The target was a DUF1465 family protein from an Alphaproteobacteria bacterium, with this sequence: MARLLLDRTFDEILDLLVEARDCATAMRRRPVARRIGVAEIRASSEALRVTSRLTHAMAWVMVQKAVHAGEITPEEASAEEHRLGGQSVCLTEAEAEMLADLPPRLDSLLTRSLAIYRRIERLDRLREAHLSS

The starting design was a 122-residue nanobody: QVQLQESGGGLVQAGGSLRLSCAAAGRTGDIFAMGWFRQAPGKEREFVGTMFLLVARTYYADSVKGRFIISRDNAKNTVYLQMNSLKPEDTAVYYCAAFDINVRNRGLYDYWGQGTQVTVSS

Modelled complex:
């Protein structure tokens, strides 16, 4: 894994994590009665999916950065416990009808977080293929 | 701003166990990960392990994997380092560190505790 690509990916995920936190904070400042409606429960669930995607992606990236720092070997970093996780939640996509009611910022975060998650998923598979042959 | 305080260090015989604590205070809501580091006299600081707080995943340096366990008490903003099967080479000052998503111009860990001494006698 090239160090420059890894650092750029780290920064990109970090930017999205901050944006997701800001989006979640804005949602929490609404009155409680408005936060428990069906549309607001869906928005909260999708915000959690964004956070889950970014968290798993960042955890993977940080393990790779530990390899570059000499803290663990590439073989050890590819152990099952360090593989990209969270697929059942992170690869799920909301139906278009549900997305129509989401705040535009959250909708954008859903698209971008999925794109990053799938990029990390491909990188995880490529590294695994390299190590196994 | 986050303040970290380690505790639980001490003297222990080889083969023994010790549990360190790291209490986080202040604005802790944006902490993404908490890590443990150690520094033996005359050596550079060494990575021990990290916990990602939102997904409760951990990873460890090879030298401690299988012997050290990081855990968290969600109610207390406290992370623990359970150290088992201790060896004389584990003797060091142990530091807790935190990665805050808001601090961009630093490495992975932006906040550090004062450290706690662990001494393992043979």
């Amino acid at each position: 894994m090239a160090r420059l690509l890894l650092d750029r990916t780290f920064d990109e995920i970090l930017d999205l994590l901050v944006e997701a936190r800001d989006c979640a904070t804005a949602m929490r400042r609404r009155p409680v009665a408005r936060r428990i409606g069906v549309a607001e429960i869906r928005a909260s669930s999708e915000a959690l999916r964004v956070t889950s995607r970014l968290t798993h992606a960042m955890a993977w990236v940080m393990v790779q950065k530990a390899v570059h720092a000499g803290e663990i070997t590439p073989e050890e970093a590819s152990a099952e416990e360090h593989r990209l996780g969270g697929q059942s939640v992170c690869l799920t996509e909301a139906e278009a009808e549900m997305l129509a009611d989401l705040p535009p910022r959250l909708d954008s975060l859903l698209t971008r977080s999925l794109a990053i998650y799938r990029r990390i998923e491909r990188l995880d598979r490529l590294r695994e293929a390299h190590l196994s042959s | 701003q986050v303040q970290l305080q380690e505790s639980g260090g001490g003297l222990v015989q080889a083969g023994g166990s010790l549990r360190l604590s790291c209490a986080a205070a202040g604005r802790t809501g944006d902490i993404f990960a908490m890590g443990w580091f150690r520094q033996a006299p005359g050596k550079e600081r060494e990575f021990v392990g990290t916990m990602f707080l939102l997904v409760a995943r951990t990873y460890y340096a090879d030298s401690v994997k299988g012997r050290f366990i990081i855990s968290r008490d969600n109610a207390k903003n406290t992370v623990y380092l359970q150290m088992n099967s201790l060896k004389p080479e584990d003797t060091a000052v142990y530091y807790c560190a935190a990665f805050d998503i808001n601090v961009r111009n630093r490495g992975l860990y932006d906040y550090w505790g004062q450290g706690t001494q662990v001494t393992v006698s043979s």

All structures and outcomes were computed rather than measured, with the effect of each change inferred from the predicted interface. Numbering runs sequentially along each chain and follows no antibody scheme.

The nanobody sat on a mostly helical surface. Its F32 in CDR1 and F99, I101 and L108 in CDR3 covered a hydrophobic patch that included target F10, L14, L17, V18, M58 and M62. In CDR2, F52, V55 and Y59 lay along the target helix bearing T55, H56, A59 and V63. Salt bridges joined binder D30 to target R21, binder R104 to target D15, and binder K65 to target E81. This design was the first parent sequence, meaning the best so far, on which each round was built.

## Round 1: N102K

The thing to know about N102K is that it left predicted binding about the same. This CDR3 asparagine had hydrogen-bonded to target R21, whereas lysine touched target V18 and formed a salt bridge with D22. One polar contact apparently replaced another, and the parent sequence stayed.

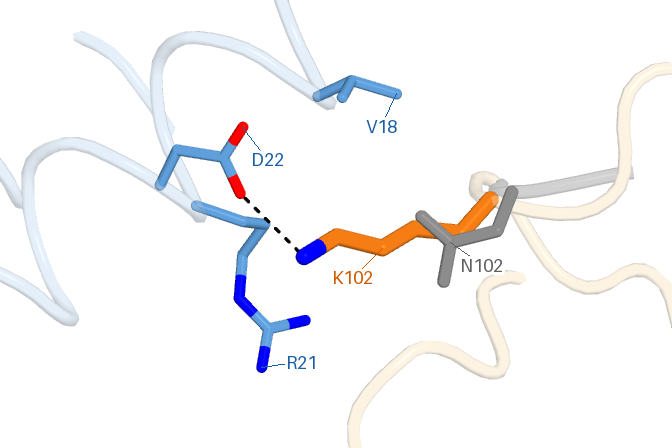
N102K near target V18, R21 and D22, with the old side chain gray, the new one orange and target residues blue. The close-ups each come from a single predicted structure, whose polar contacts are dashed; some don't hold up in repeat predictions, and the text doesn't count them.

## Round 2: V55I and F99K

Scoring V55I with F99K suggested better binding. In CDR2, isoleucine kept valine's contacts with target T55 and H56. In CDR3, lysine retained target F10 and exchanged M62 for L14, presumably using the hydrocarbon stretch of its side chain. Binder A33 now touched target M62. Either change could have supplied the gain, and both were carried forward.

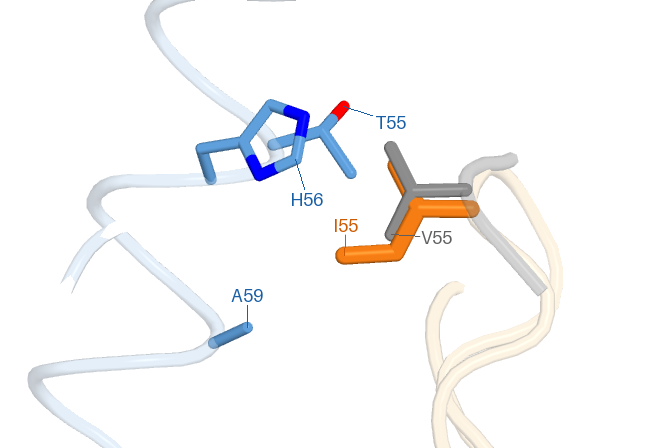
V55I beside target T55, H56 and A59.

## Round 3: I55H and I101L

Once I55H and I101L were made, the predicted interaction was undermined. Histidine kept target H56 but lost T55, while leucine held only L17 of the target trio L14, L17 and V18. Isoleucine's shape may have fitted both sites better, though the effects were not separated. Neither change was kept.

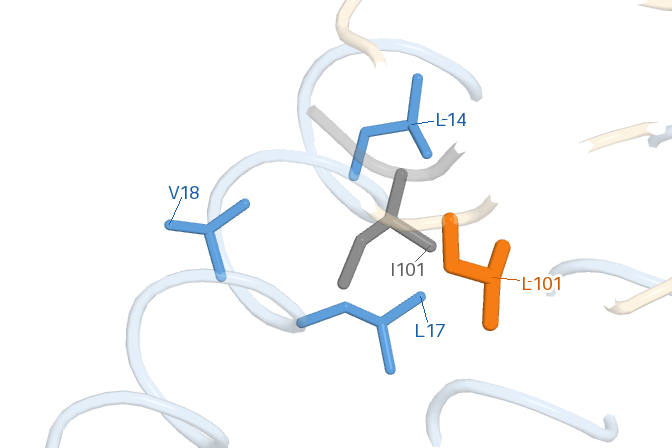
I101L beside target L14, L17 and V18.

## Round 4: F52L and R106N

Bearing F52L and R106N, the binder was predicted to bind more strongly. Leucine touched target A59 and M62 as phenylalanine had, so those contacts needed no aromatic ring. In CDR3, asparagine gave up arginine's salt bridge to target D7 and only grazed the surface. Elsewhere, binder K65 gained contact with target E76, and binder R104 with target D11. The contacts did not clearly explain the gain. Both changes joined the parent sequence.

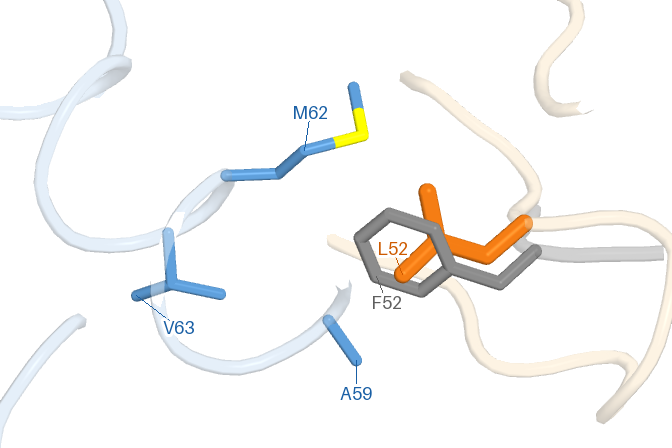
F52L beside target A59, M62 and V63.

## Round 5: Y59F and I101M

When Y59F and I101M were modeled, the complex was destabilized. Phenylalanine kept tyrosine's contacts with target V63, A66 and I72 and added M62. Methionine kept target L17 and V18 but lost L14, and binder N102 lost its hydrogen bond to target R21. This hinted at a poorer fit around binder position 101, without clearing Y59F. Both were dropped.

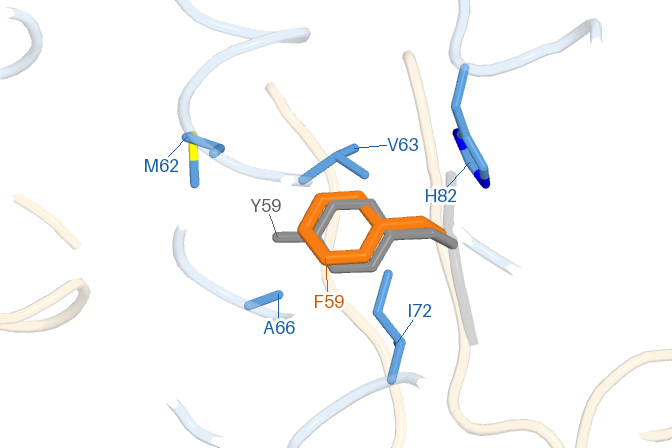
Y59F among target M62, V63, A66, I72 and H82.

## Round 6: D30R and R104I

The thing to know about D30R with R104I is that the pair greatly weakened the predicted interaction. The binder could not be placed reliably, so the new contacts were unknown. In the parent sequence, D30 had paired with target R21 and R104 with target D15. Removing both charge matches, and putting arginine near arginine, probably accounted for the loss. The pair was discarded.

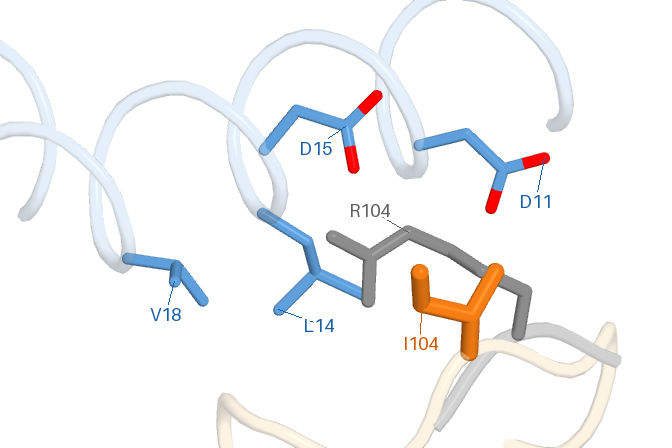
R104I with target D11, L14, D15 and V18.

## Round 7: A33P and G107E

Scoring A33P with G107E suggested much poorer binding. Position 33 in CDR1 still touched target M62, and position 107 in CDR3 still only brushed target F10. Elsewhere, binder F32 lost target M62, and binder N102 lost its bond to target R21. Adding proline and removing glycine both restrict the backbone, so altered loop shapes were a plausible cause. Neither was retained.

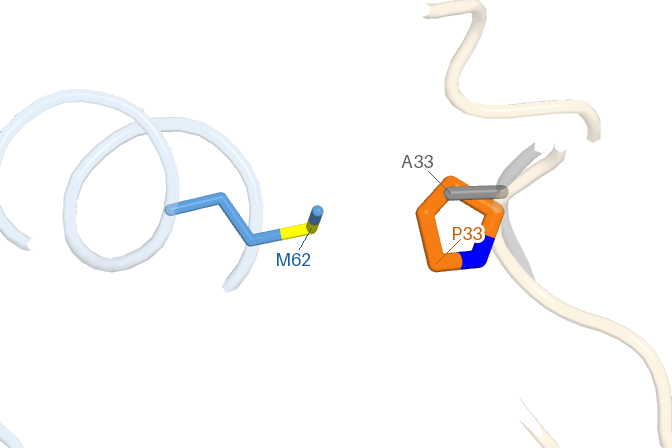
A33P beside target M62.

## Round 8: Y59L and Y109F

Once Y59L and Y109F were made, the predicted interaction was roughly preserved. Leucine kept target V63 and traded A66 and I72 for H82. Binder Y109 in CDR3 had scarcely reached target E71, and phenylalanine made no lasting contact. Both positions seemed to allow some variation, but the parent sequence stood.

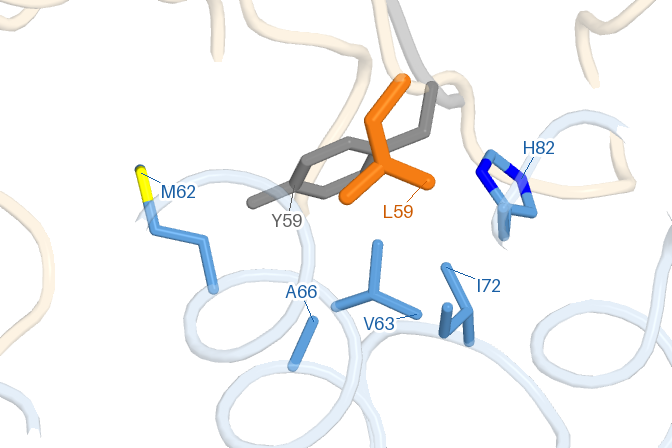
Y59L among target M62, V63, A66, I72 and H82.

## Round 9: L108V

Bearing L108V, the binder was expected to bind more strongly. Leucine had touched target F10, M62, K65 and A66, while valine touched only F10. Meanwhile, binder D62 in the framework gained hydrogen bonds to target T73, and binder Y59 shifted from target A66 and I72 to M62. The shorter side chain may have let the nanobody settle differently. L108V was carried forward.

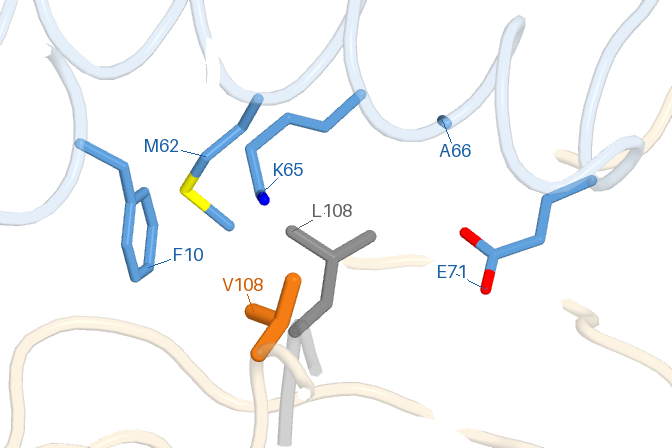
L108V with target F10, M62, K65, A66 and E71.

## Round 10: V108P

When V108P was modeled, the complex was destabilized. Valine had rested against target F10, but proline only skimmed F10 and M62, and binder D62 lost its bond to the backbone of target T73. The site apparently suited a compact side chain that could still reach the target, and proline may also have strained the loop. Valine stayed.

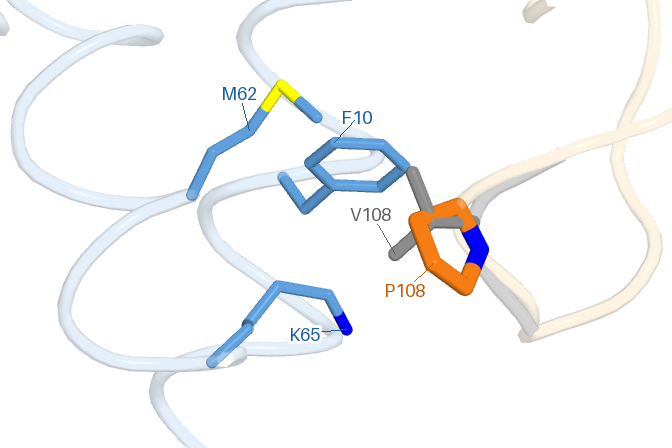
V108P near target F10, M62 and K65.

## Round 11: D30I and I101F

The thing to know about D30I with I101F is that predicted binding fell sharply. Isoleucine lost the salt bridge to target R21 and found no stable partner. Phenylalanine kept target L17 and V18 but exchanged L14 for R21. Lost charge pairing and a bulky ring could both have contributed, and neither change was kept.

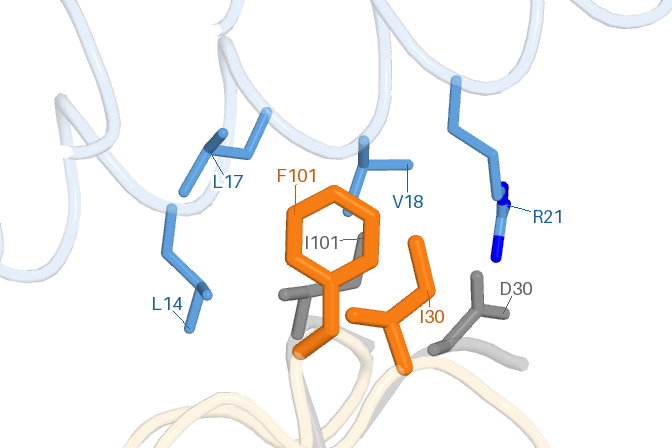
I101F and D30I with target L14, L17, V18 and R21.

## Round 12: L52M and Y59G

Scoring L52M with Y59G suggested poorer binding. Methionine added target T55 and M58 to leucine's contacts, but glycine gave up tyrosine's packing against target M62 and V63. Binder D62 also lost its hydrogen bonds to target T73. Removing the tyrosine side chain may have outweighed anything methionine offered. The parent sequence remained.

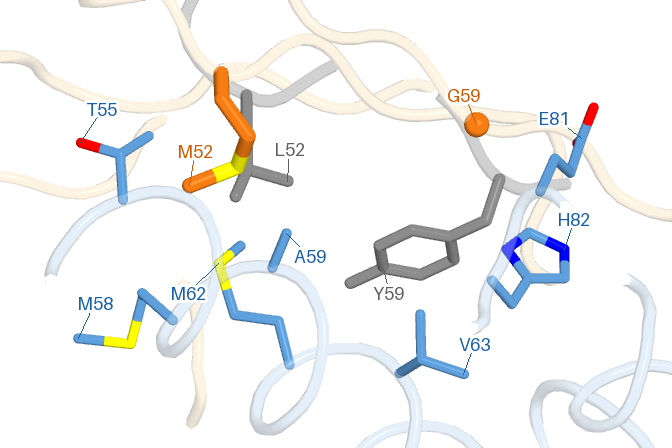
L52M and Y59G with target T55, M58, A59, M62, V63, E81 and H82.

## Round 13: N102L and R104E

Once N102L and R104E were made, the predicted interaction was severely undermined. Leucine replaced the hydrogen bond to target R21 with a contact to V18. Glutamate lost arginine's packing against target D11 and L14 and put a negative charge near D15, the former salt-bridge partner. Repulsion seemed the likelier cause, although it was not isolated. Both were dropped.

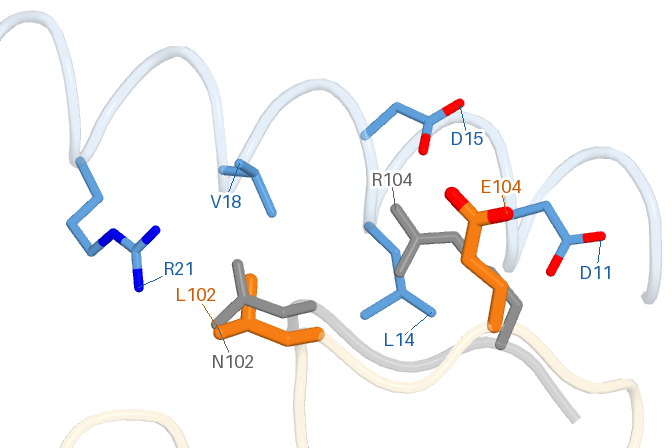
R104E and N102L with target D11, L14, D15, V18 and R21.

## Round 14: F32V

Bearing F32V, the binder was predicted to bind less strongly. Phenylalanine had spanned target L17, T55 and M58, whereas valine reached only M58. The bonds from binder D62 to target T73 also disappeared. Valine was probably too short to span this patch, and it was not adopted.

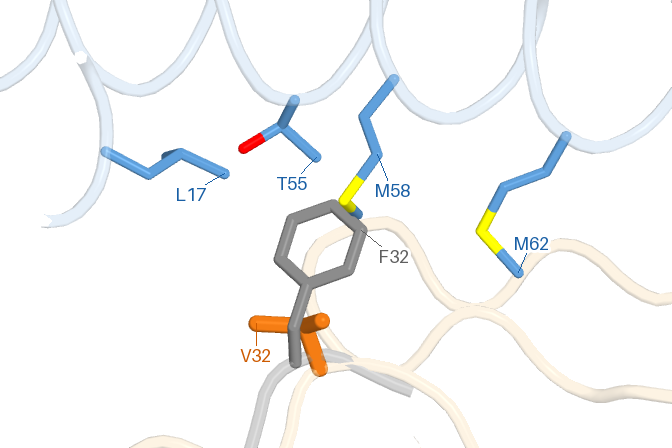
F32V with target L17, T55, M58 and M62.

## Round 15: F32L and R57K

When F32L and R57K were modeled, the complex was stabilized. Leucine held target L17 and M58 and released T55, which binder L52 picked up. In CDR2, lysine kept arginine's hydrogen bond to the backbone of target E81, added one to target H82 and lay against target A59. The credit could not be divided, and both changes entered the parent sequence.

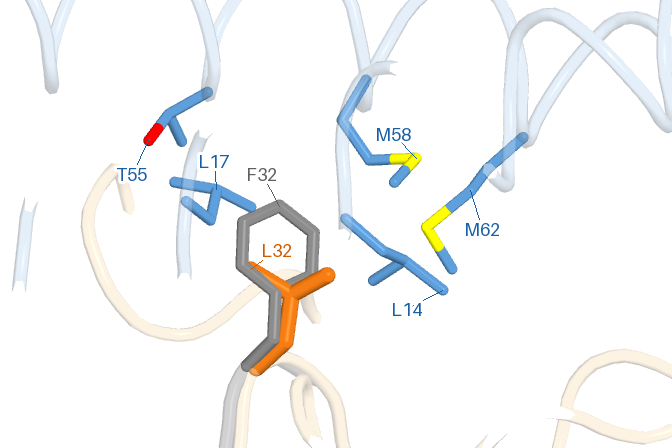
F32L with target L14, L17, T55, M58 and M62.

## Round 16: M34V

The thing to know about M34V is that it left the predicted interaction essentially alone. Neither side chain at this CDR1 position made persistent contact with the target. Binder L52 lost target M62 at little apparent cost, and the parent sequence was kept.

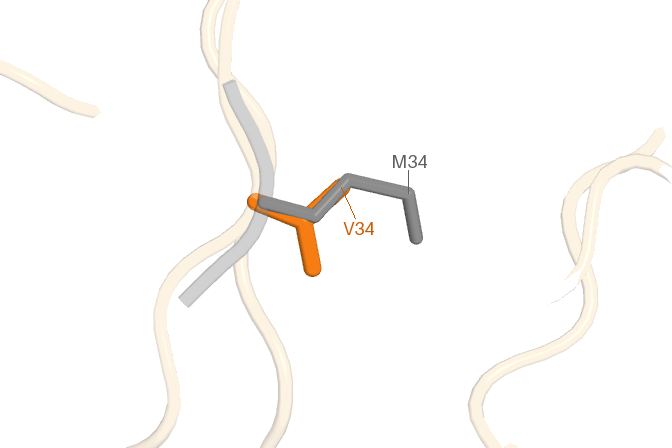
M34V, with no target residue close enough to draw.

## Round 17: N102I

Scoring N102I suggested about unchanged binding. Isoleucine exchanged the hydrogen bond to target R21 for packing against target V18. As with lysine in round 1, that bond appeared replaceable. The change was not carried forward.

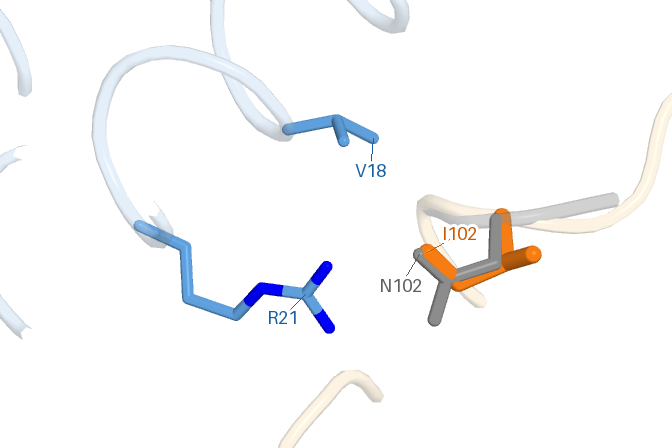
N102I beside target V18 and R21.

## The resulting design

The best design came from round 15: QVQLQESGGGLVQAGGSLRLSCAAAGRTGDILAMGWFRQAPGKEREFVGTMLLLIAKTYYADSVKGRFIISRDNAKNTVYLQMNSLKPEDTAVYYCAAKDINVRNNGVYDYWGQGTQVTVSS

It carried F32L, F52L, V55I, R57K, F99K, R106N and L108V. Its interface was confidently modeled, and its predicted binding was far better than that of the starting design.

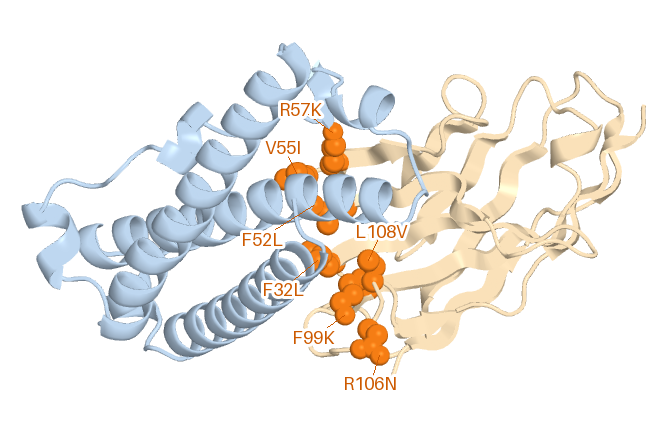
The whole final complex, with the target pale blue, the binder pale orange and side chains that differ from the start as orange spheres.

The predictions favored covering the target's hydrophobic helices with aliphatic side chains of suitable reach. Binder L32 spanned target L17 and M58, where valine fell short. Binder L52 and I55 together covered target T55, H56, A59 and M62, and binder V108 met target F10, faring better than leucine or proline. Binder I101 touched target L14, L17 and V18. Every replacement there lost L14 and fared worse, though always alongside another change. Binder position 59 seemed to need a substantial side chain against target V63.

Around that core, the predictions favored matched charges, with binder D30 facing target R21 and binder R104 facing target D15, although this evidence also came from paired changes. Further polar links ran from binder K57 to target E81 and H82, binder D62 to target T73, and binder K65 to target E76 and E81. Binder positions 34 and 102 tolerated the single changes tried. The designs to avoid, by these predictions, were those that removed or reversed the charges at binder positions 30 and 104, stripped away a packing side chain, or put proline into the contacting loops.